# Mutating a nanobody against a Dialister DUF2262 protein

Target, a DUF2262 domain-containing protein from Dialister: MRFDENLRQFVYEYEGIVFAWDEEPEKDFSDTVKKLAANYYERLDDIVRHIAPDLKEMYGVTDPGEIKRKLGKPVIDLTMGEINYLEHTFDYEHIFTLEYLDDEFKQLSHFSVDG

Starting nanobody, numbered sequentially along its chain: ELQLVESGGGLVQAGGSLTVSCAASGFSISGRLMGWSRQAPGKERELVAGIDGGDSTEYADTVKGRFTISRDNAKNTLYLQMNSLKPEDTAMYYCARLRYSRDSGGIEASYWGQGTQVTVSG

In silico complex, binder last:
Amino acid sequence: MRFDENLRQFVYEYEGIVFAWDEEPEKDFSDTVKKLAANYYERLDDIVRHIAPDLKEMYGVTDPGEIKRKLGKPVIDLTMGEINYLEHTFDYEHIFTLEYLDDEFKQLSHFSVDG
Amino acid sequence: ELQLVESGGGLVQAGGSLTVSCAASGFSISGRLMGWSRQAPGKERELVAGIDGGDSTEYADTVKGRFTISRDNAKNTLYLQMNSLKPEDTAMYYCARLRYSRDSGGIEASYWGQGTQVTVSG
């Protein structure tokens, strides 16, 4: 666990995912992180399906495999309930933000492309 | 399964006190921006209390000094203690999961429950 000066958040990396909090999490945060990581990878196909319409409209990309490859390392912000793709390779001008409503990523909400 | 279930509403006399509760499931409230909104008959829903991940609290001017928001992370439950109740506090009270709006810079609800009715008479 470390404080990231660029994000101004506490961060912990696990299995290719950066987990972020505004405040230092409770001592048992590793159990939460393990469950969220497993749930993220289990639901990744559904996450891609949820955001695909916006990515098609903006970039013309429709292939789920290409989307997965271009999303890059996710940052899961547990304070905001958001998945941020800061290292995607669709362009160099925008970041992606996906709101998730539950910790199993079954209810996904607003997706935005911010730049 | 994502749920916010409010309880504890009821009829109370002016000047009285009441605590409403919100049981959350499907996500952990620990570290989250949470709040309480209310909607009186014929009025728009308004945010009355918020609590951030560090337990810093904010209140609408109309309830400041009378209402207290708190949470119990072990029970995954949010509370609103309401003191010195007035007839104008009569409303449906909603537990809300909050976020900072990127467009407006303000706070908005991303999800809320079905509500619990608080009626203040007298």

All structures and binding effects here are computed predictions that only experiments could confirm.

## R99Y and R102Y

What happens when two arginines in the binder's CDR3 become tyrosines?

Result: Predicted binding is far weaker, and the starting design remains the template. Both arginines form salt bridges with target E82, and R99 also pairs with target E99. The mutant has no reliable pose, plausibly because neutral rings cannot complement these acidic strand residues.

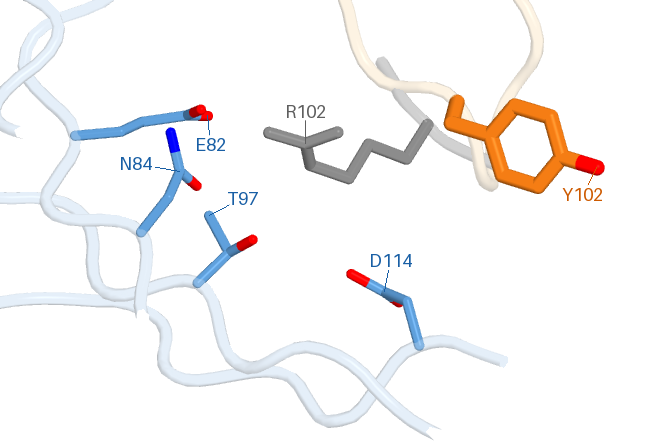
R102Y is overlaid on the template's pose, with the old side chain gray, the new one orange and target E82, N84, T97 and D114 blue. The close-ups each come from a single predicted structure, whose polar contacts are dashed; some don't hold up in repeat predictions, and the text doesn't count them.

## L33Y and G106T

How does the binder fare with L33Y in CDR1 and G106T in CDR3?

Result: Predicted binding is about the same, so the template stays. Where L33 only grazes target T79, Y33 makes a backbone hydrogen bond with it and rests against target M80. These gains may be offset as binder R99 loses target E82 and binder Y100 loses M80. Position 106 makes no lasting contact in either design.

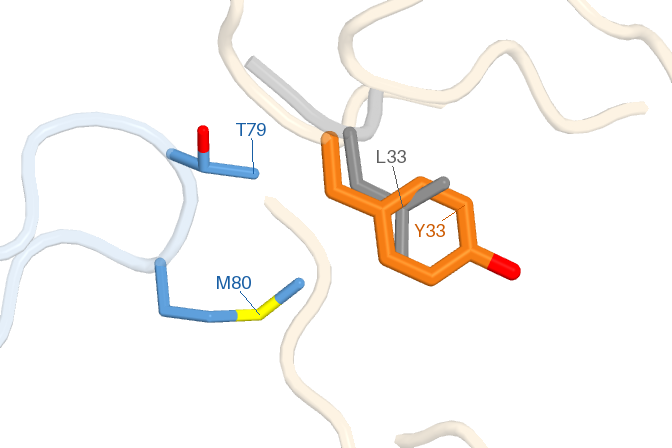
L33Y is shown beside target T79 and M80.

## G53V and R97I

What follows from two branched hydrophobic residues, G53V in CDR2 and R97I in CDR3?

Result: Predicted binding is weaker, and neither mutation is kept. Binder R97 hydrogen-bonds to the backbone of target Y100 and L101, which an isoleucine side chain cannot do, while G53 only brushes target E23. The mutant cannot be placed with confidence, and either mutation could be responsible.

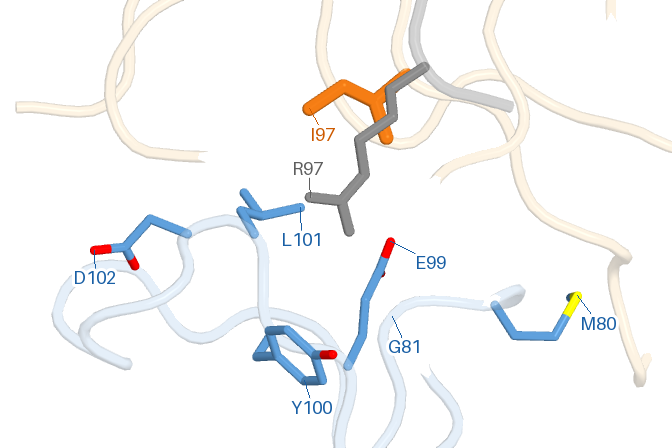
R97I appears with target E99, Y100, L101 and D102.

## G31Y and L33I

What is the effect of pairing G31Y with L33I in CDR1?

Result: Predicted binding is stronger, and this mutant becomes the template. Binder G31 offers a backbone hydrogen bond to target T79, whereas Y31 lies against target W21, P25 and L78. I33 packs against T79, which leucine hardly reaches. Elsewhere, binder L2 gains a backbone hydrogen bond to target Q107, and binder S110 loses its bond to target E99. Covering the hydrophobic patch with a ring probably helps, although the two mutations are not separated here.

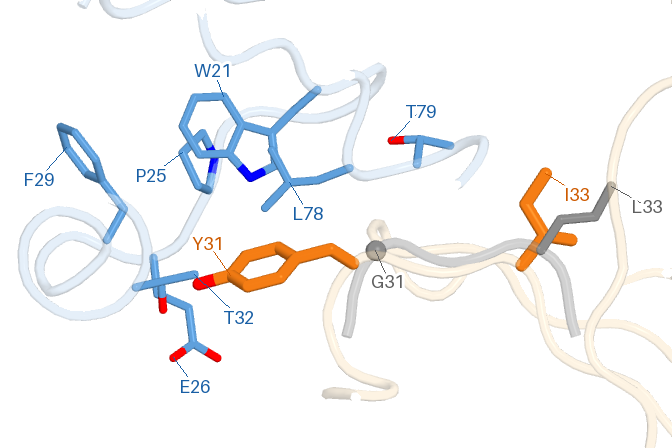
G31Y and L33I are shown among target W21, P25, L78 and T79.

## I29F and Y100R

How do I29F in the binder's CDR1 and Y100R in its CDR3 compare with this template?

Result: The mutant has stronger predicted binding, and both mutations carry forward. Binder position 29 has no steady target contact before or after, and R100 leans on target M80 as the tyrosine does. Binder S28 and S110 gain hydrogen bonds to target D103 and E99, respectively, while binder I33 gains contact with M80 and R99 loses it. The benefit may come from loop adjustments or from added positive charge near an acidic surface.

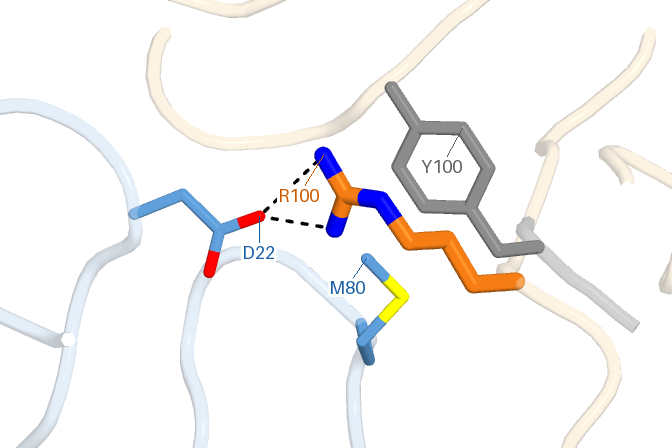
Binder Y100R is drawn with target D22 and M80.

## G54R and R99W

What if CDR2 gains an arginine through G54R while CDR3 loses one through R99W?

Result: Predicted binding weakens, leaving the template in place. Binder W99 packs against target E82 and H110, but the salt bridge to E82 gives way to a hydrogen bond. R54 rests on target E23, which glycine scarcely touches, without forming a salt bridge. The added packing may not repay the lost charge pair.

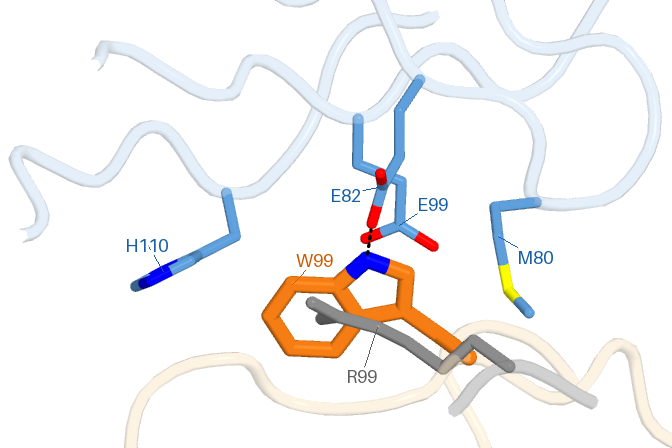
R99W is shown with target M80, E82, E99 and H110.

## S28N and D52H

What comes of combining S28N in CDR1 with D52H in CDR2?

Result: Predicted binding is weaker, and the pair is dropped. Binder N28 keeps the backbone hydrogen bond to target D103 but trades serine's side-chain bond to D103 for one to target T32. H52 packs against target E23, removing a close pairing of negative charges. That looks favorable, so the lost serine bond is the likelier cost.

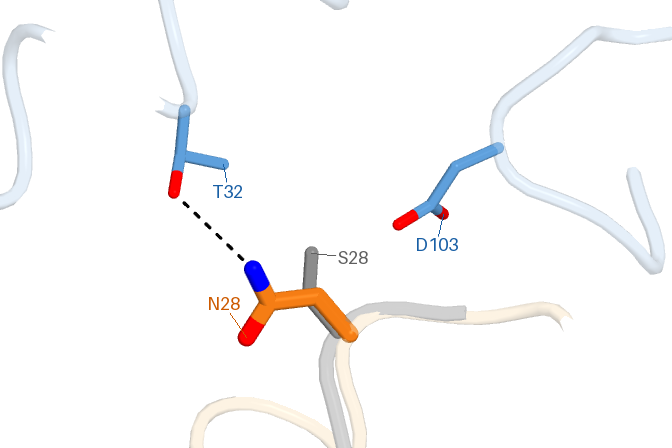
S28N appears beside target T32 and D103.

## S28R and R100N

How does the binder respond to S28R in CDR1 and R100N in CDR3?

Result: Predicted binding is much weaker, and the template stands. No dependable pose emerges. Arginine may be too large where the small S28 bonds to target D103, and asparagine removes the long, charged side chain that lies on target M80. Their separate effects are unknown.

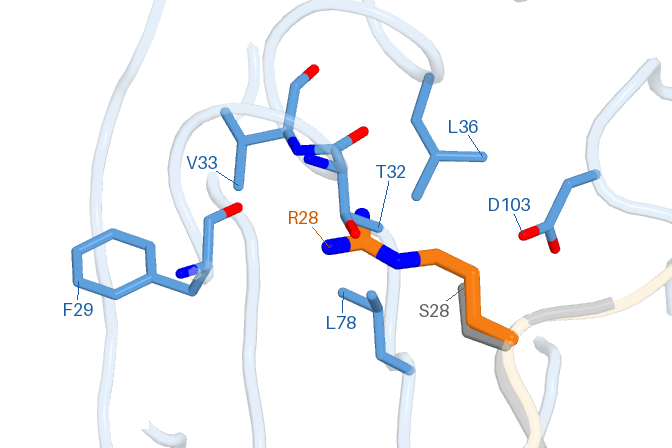
S28R is laid onto the template's pose near target F29, T32, L78 and D103.

## D52H

What does the CDR2 mutation D52H do alone?

Result: Predicted binding is essentially unchanged, and the template keeps D52. The aspartate sits near the like charge of target E23, while histidine makes no steady contact. Removing this apparent repulsion brings no clear gain. It also suggests that S28N, alone or in combination, accounts for the earlier loss with S28N and D52H.

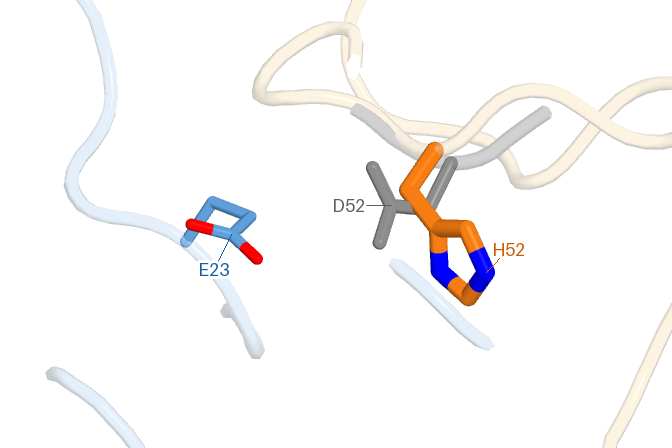
D52H is shown with target E23.

## Y31N and I33F

What happens when CDR1 loses one ring through Y31N and gains another through I33F?

Result: Weaker predicted binding rules out this pair. In the template, Y31 covers target W21, P25, T32 and L78; N31 retains only W21 and adds a backbone hydrogen bond to target T79. F33 still touches target M80 but replaces packing on T79 with a backbone bond. Binder R99 also loses its salt bridge to target E82. Reduced hydrophobic coverage is one plausible cause among these changes.

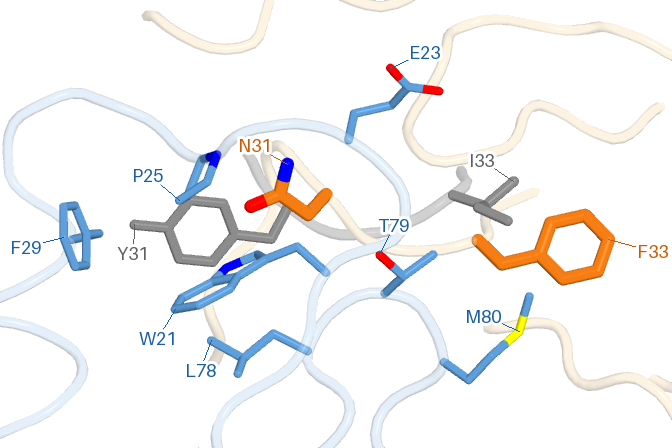
Y31N and I33F are drawn with target W21, P25, L78, T79 and M80.

## S28R and I33S

How does CDR1 take S28R together with I33S?

Result: Predicted binding is far weaker, so both are discarded. The mutant has no trustworthy pose. In the template, S28 bonds to target D103 and I33 packs against target T79 and M80, a surface that serine would probably cover poorly. Both mutants containing S28R lose heavily, which casts suspicion on it without isolating it.

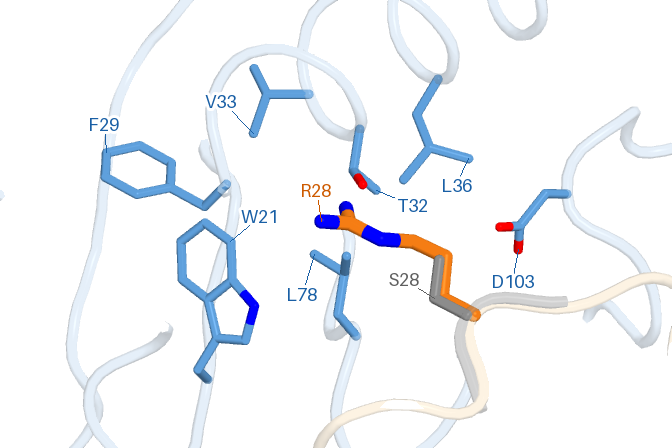
S28R is superimposed on the template's pose among target W21, F29, T32, L78 and D103.

## G54E and R100K

What is the outcome of G54E in CDR2 with R100K in CDR3?

Result: Predicted binding becomes much weaker, and the template is retained. Binder K100 preserves the contact with target M80 and forms a salt bridge with target D22. E54, however, presses a negative charge against target E23, which glycine only skims, and binder R32 loses contact with target Y100. Repulsion at E54 is a reasonable explanation, though lysine may contribute.

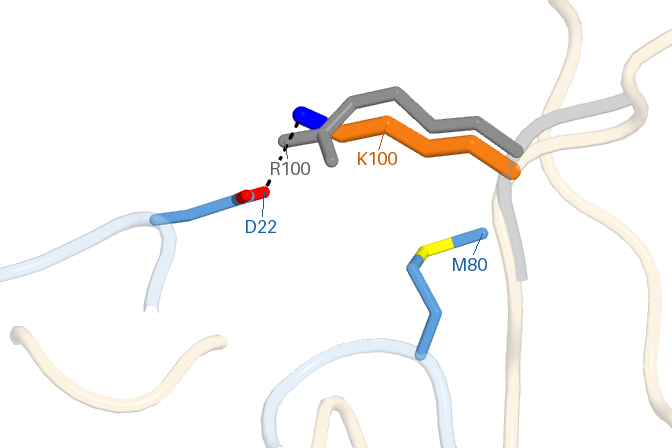
R100K appears with target D22 and M80.

## R32M

What does exchanging arginine for methionine at CDR1 position 32 do?

Result: Predicted binding strengthens, making this mutant the new template. Binder R32 forms a salt bridge with target D103, hydrogen-bonds to the backbone of target L78 and touches target Y100. M32 gives up these contacts to nestle against target L78 and G81. Binder I33 and Y111 also lose contact with target M80 and L101, respectively. The gain belongs to this single mutation, perhaps because methionine fits here without the cost of stripping water from a charge.

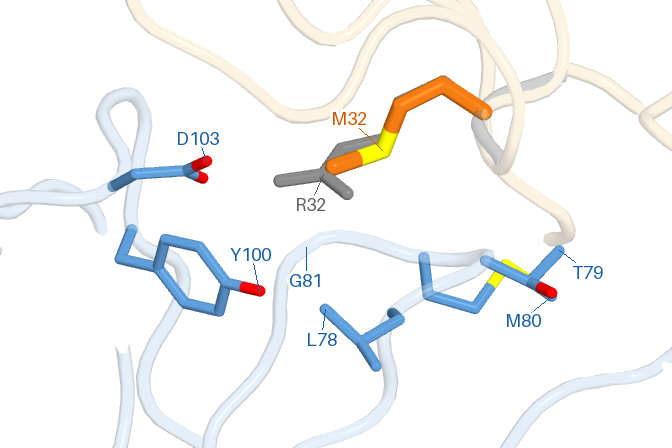
R32M is shown among target L78, G81, Y100 and D103.

## I33F

How does I33F behave as the only mutation in CDR1?

Result: Predicted binding is far weaker, and I33 stays. Phenylalanine replaces packing on target T79 with a backbone hydrogen bond and a contact with target M80. Neighboring binder M32 gains M80 but loses target L78. Since tyrosine at 33 is tolerated in a mutant of the starting design, the trouble may be disturbance of this particular CDR1 arrangement rather than ring size alone.

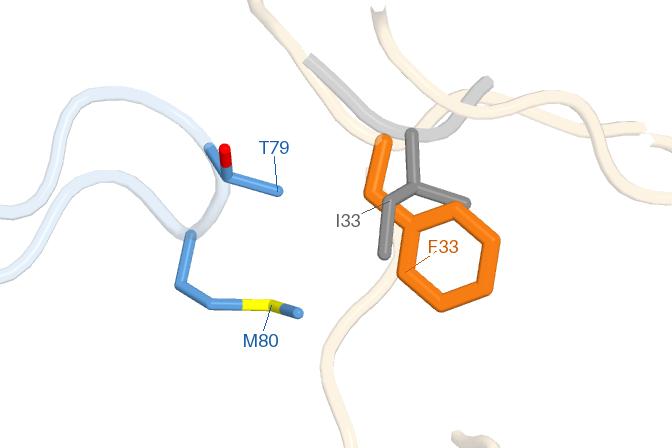
I33F is drawn beside target T79 and M80.

## M32E and R97M

What follows when M32E in CDR1 accompanies R97M in CDR3?

Result: The mutant shows much weaker predicted binding and is set aside. Its pose is uncertain, so any explanation rests on the template. Glutamate would put a charge where M32 meets target L78 and G81, and methionine cannot reproduce the hydrogen bonds from binder R97 to the backbone of target Y100 and L101.

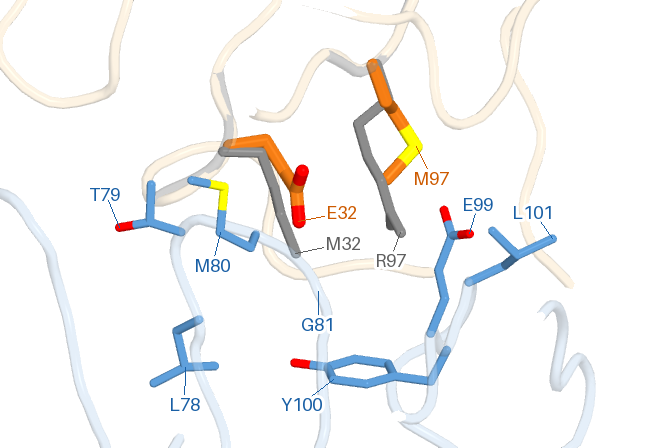
M32E and R97M are overlaid on the template's pose with target L78, G81, Y100 and L101.

## Y31G and M32R

What happens when CDR1 positions 31 and 32 return to their starting residues?

Result: Predicted binding is far weaker, so Y31 and M32 remain. G31 only grazes target L78 and T79, giving up tyrosine's broad contact with target W21, P25, T32 and L78. R32 bonds to the L78 backbone and touches target T79 and G81, without recovering its salt bridge to target D103. The loss is consistent with a preference for hydrophobic packing here.

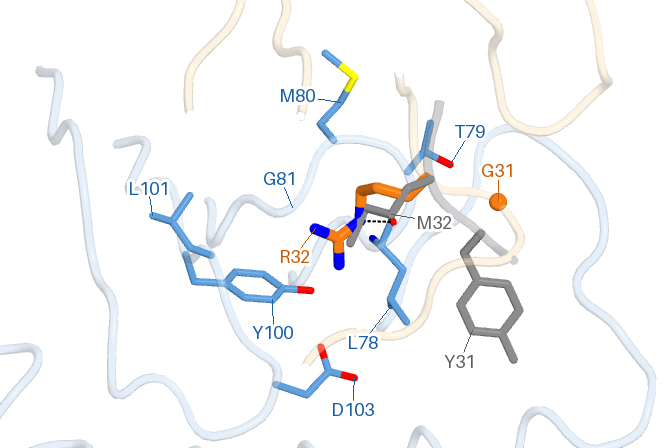
Y31G and M32R appear with target L78, T79, G81 and D103.

## R97Y and R99D

How does the binder fare with R97Y and R99D in CDR3?

Result: Predicted binding is much weaker, and the template is unchanged. No convincing pose is found. Tyrosine probably cannot match the bonds from R97 to the backbone of target Y100 and L101. Aspartate would face a like charge where R99 pairs with target E82 and rests on target M80.

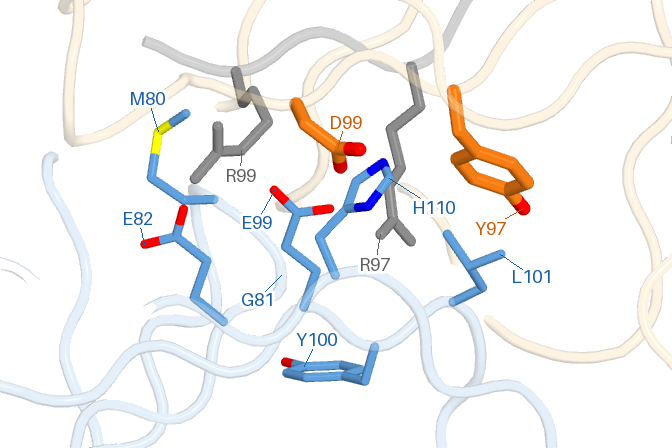
R97Y and R99D are shown with target M80, E82, E99, Y100 and L101.

## The design with I29F, G31Y, R32M, L33I and Y100R

The best design overall carries these five mutations. Its predicted binding is far stronger than that of the starting nanobody, and its interface is modelled with confidence.

Final sequence: ELQLVESGGGLVQAGGSLTVSCAASGFSFSYMIMGWSRQAPGKERELVAGIDGGDSTEYADTVKGRFTISRDNAKNTLYLQMNSLKPEDTAMYYCARLRRSRDSGGIEASYWGQGTQVTVSG

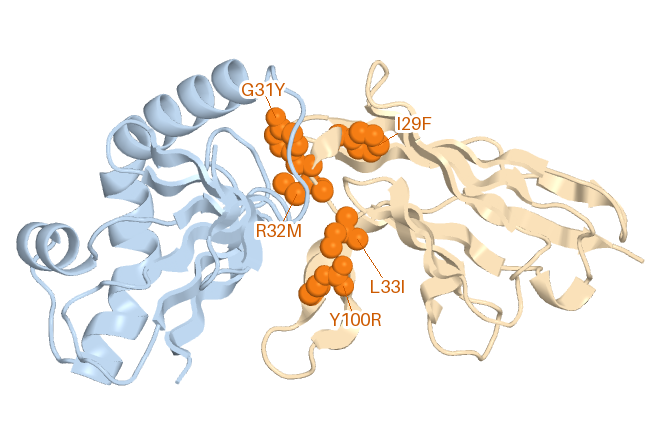
The whole final complex shows the target in pale blue and the binder in pale orange, with side chains that differ from the start as orange spheres.

## What this target wants from a binder

In CDR1, the predictions favor well-fitted hydrophobic side chains: tyrosine at 31 over target W21, P25, T32 and L78, methionine at 32 against target L78 and G81, and isoleucine at 33 on target T79. They also favor the small serine at 28, which joins the backbone of binder G26 in hydrogen-bonding to target D103. Binder framework residues E1 and L2 add contacts with target Q107, and L2 also touches target L101.

In CDR3, the predictions favor long, positive side chains. Binder R97 bonds to the backbone of target Y100 and L101, binder R99 and R102 pair with target E82, and binder R100 pairs with target D22 while lying on target M80. Every mutant replacing one of these arginines has weaker predicted binding, although each carries two mutations.

The predictions argue against phenylalanine at binder position 33 beside M32 and, less directly, against larger residues at 28, small ones at 31 and acidic ones at 32, 54 or 99. They also caution against judging by charge pairs alone: removing the like-charge contact at 52 changes little, while giving up the salt bridge at 32 for methionine strengthens predicted binding.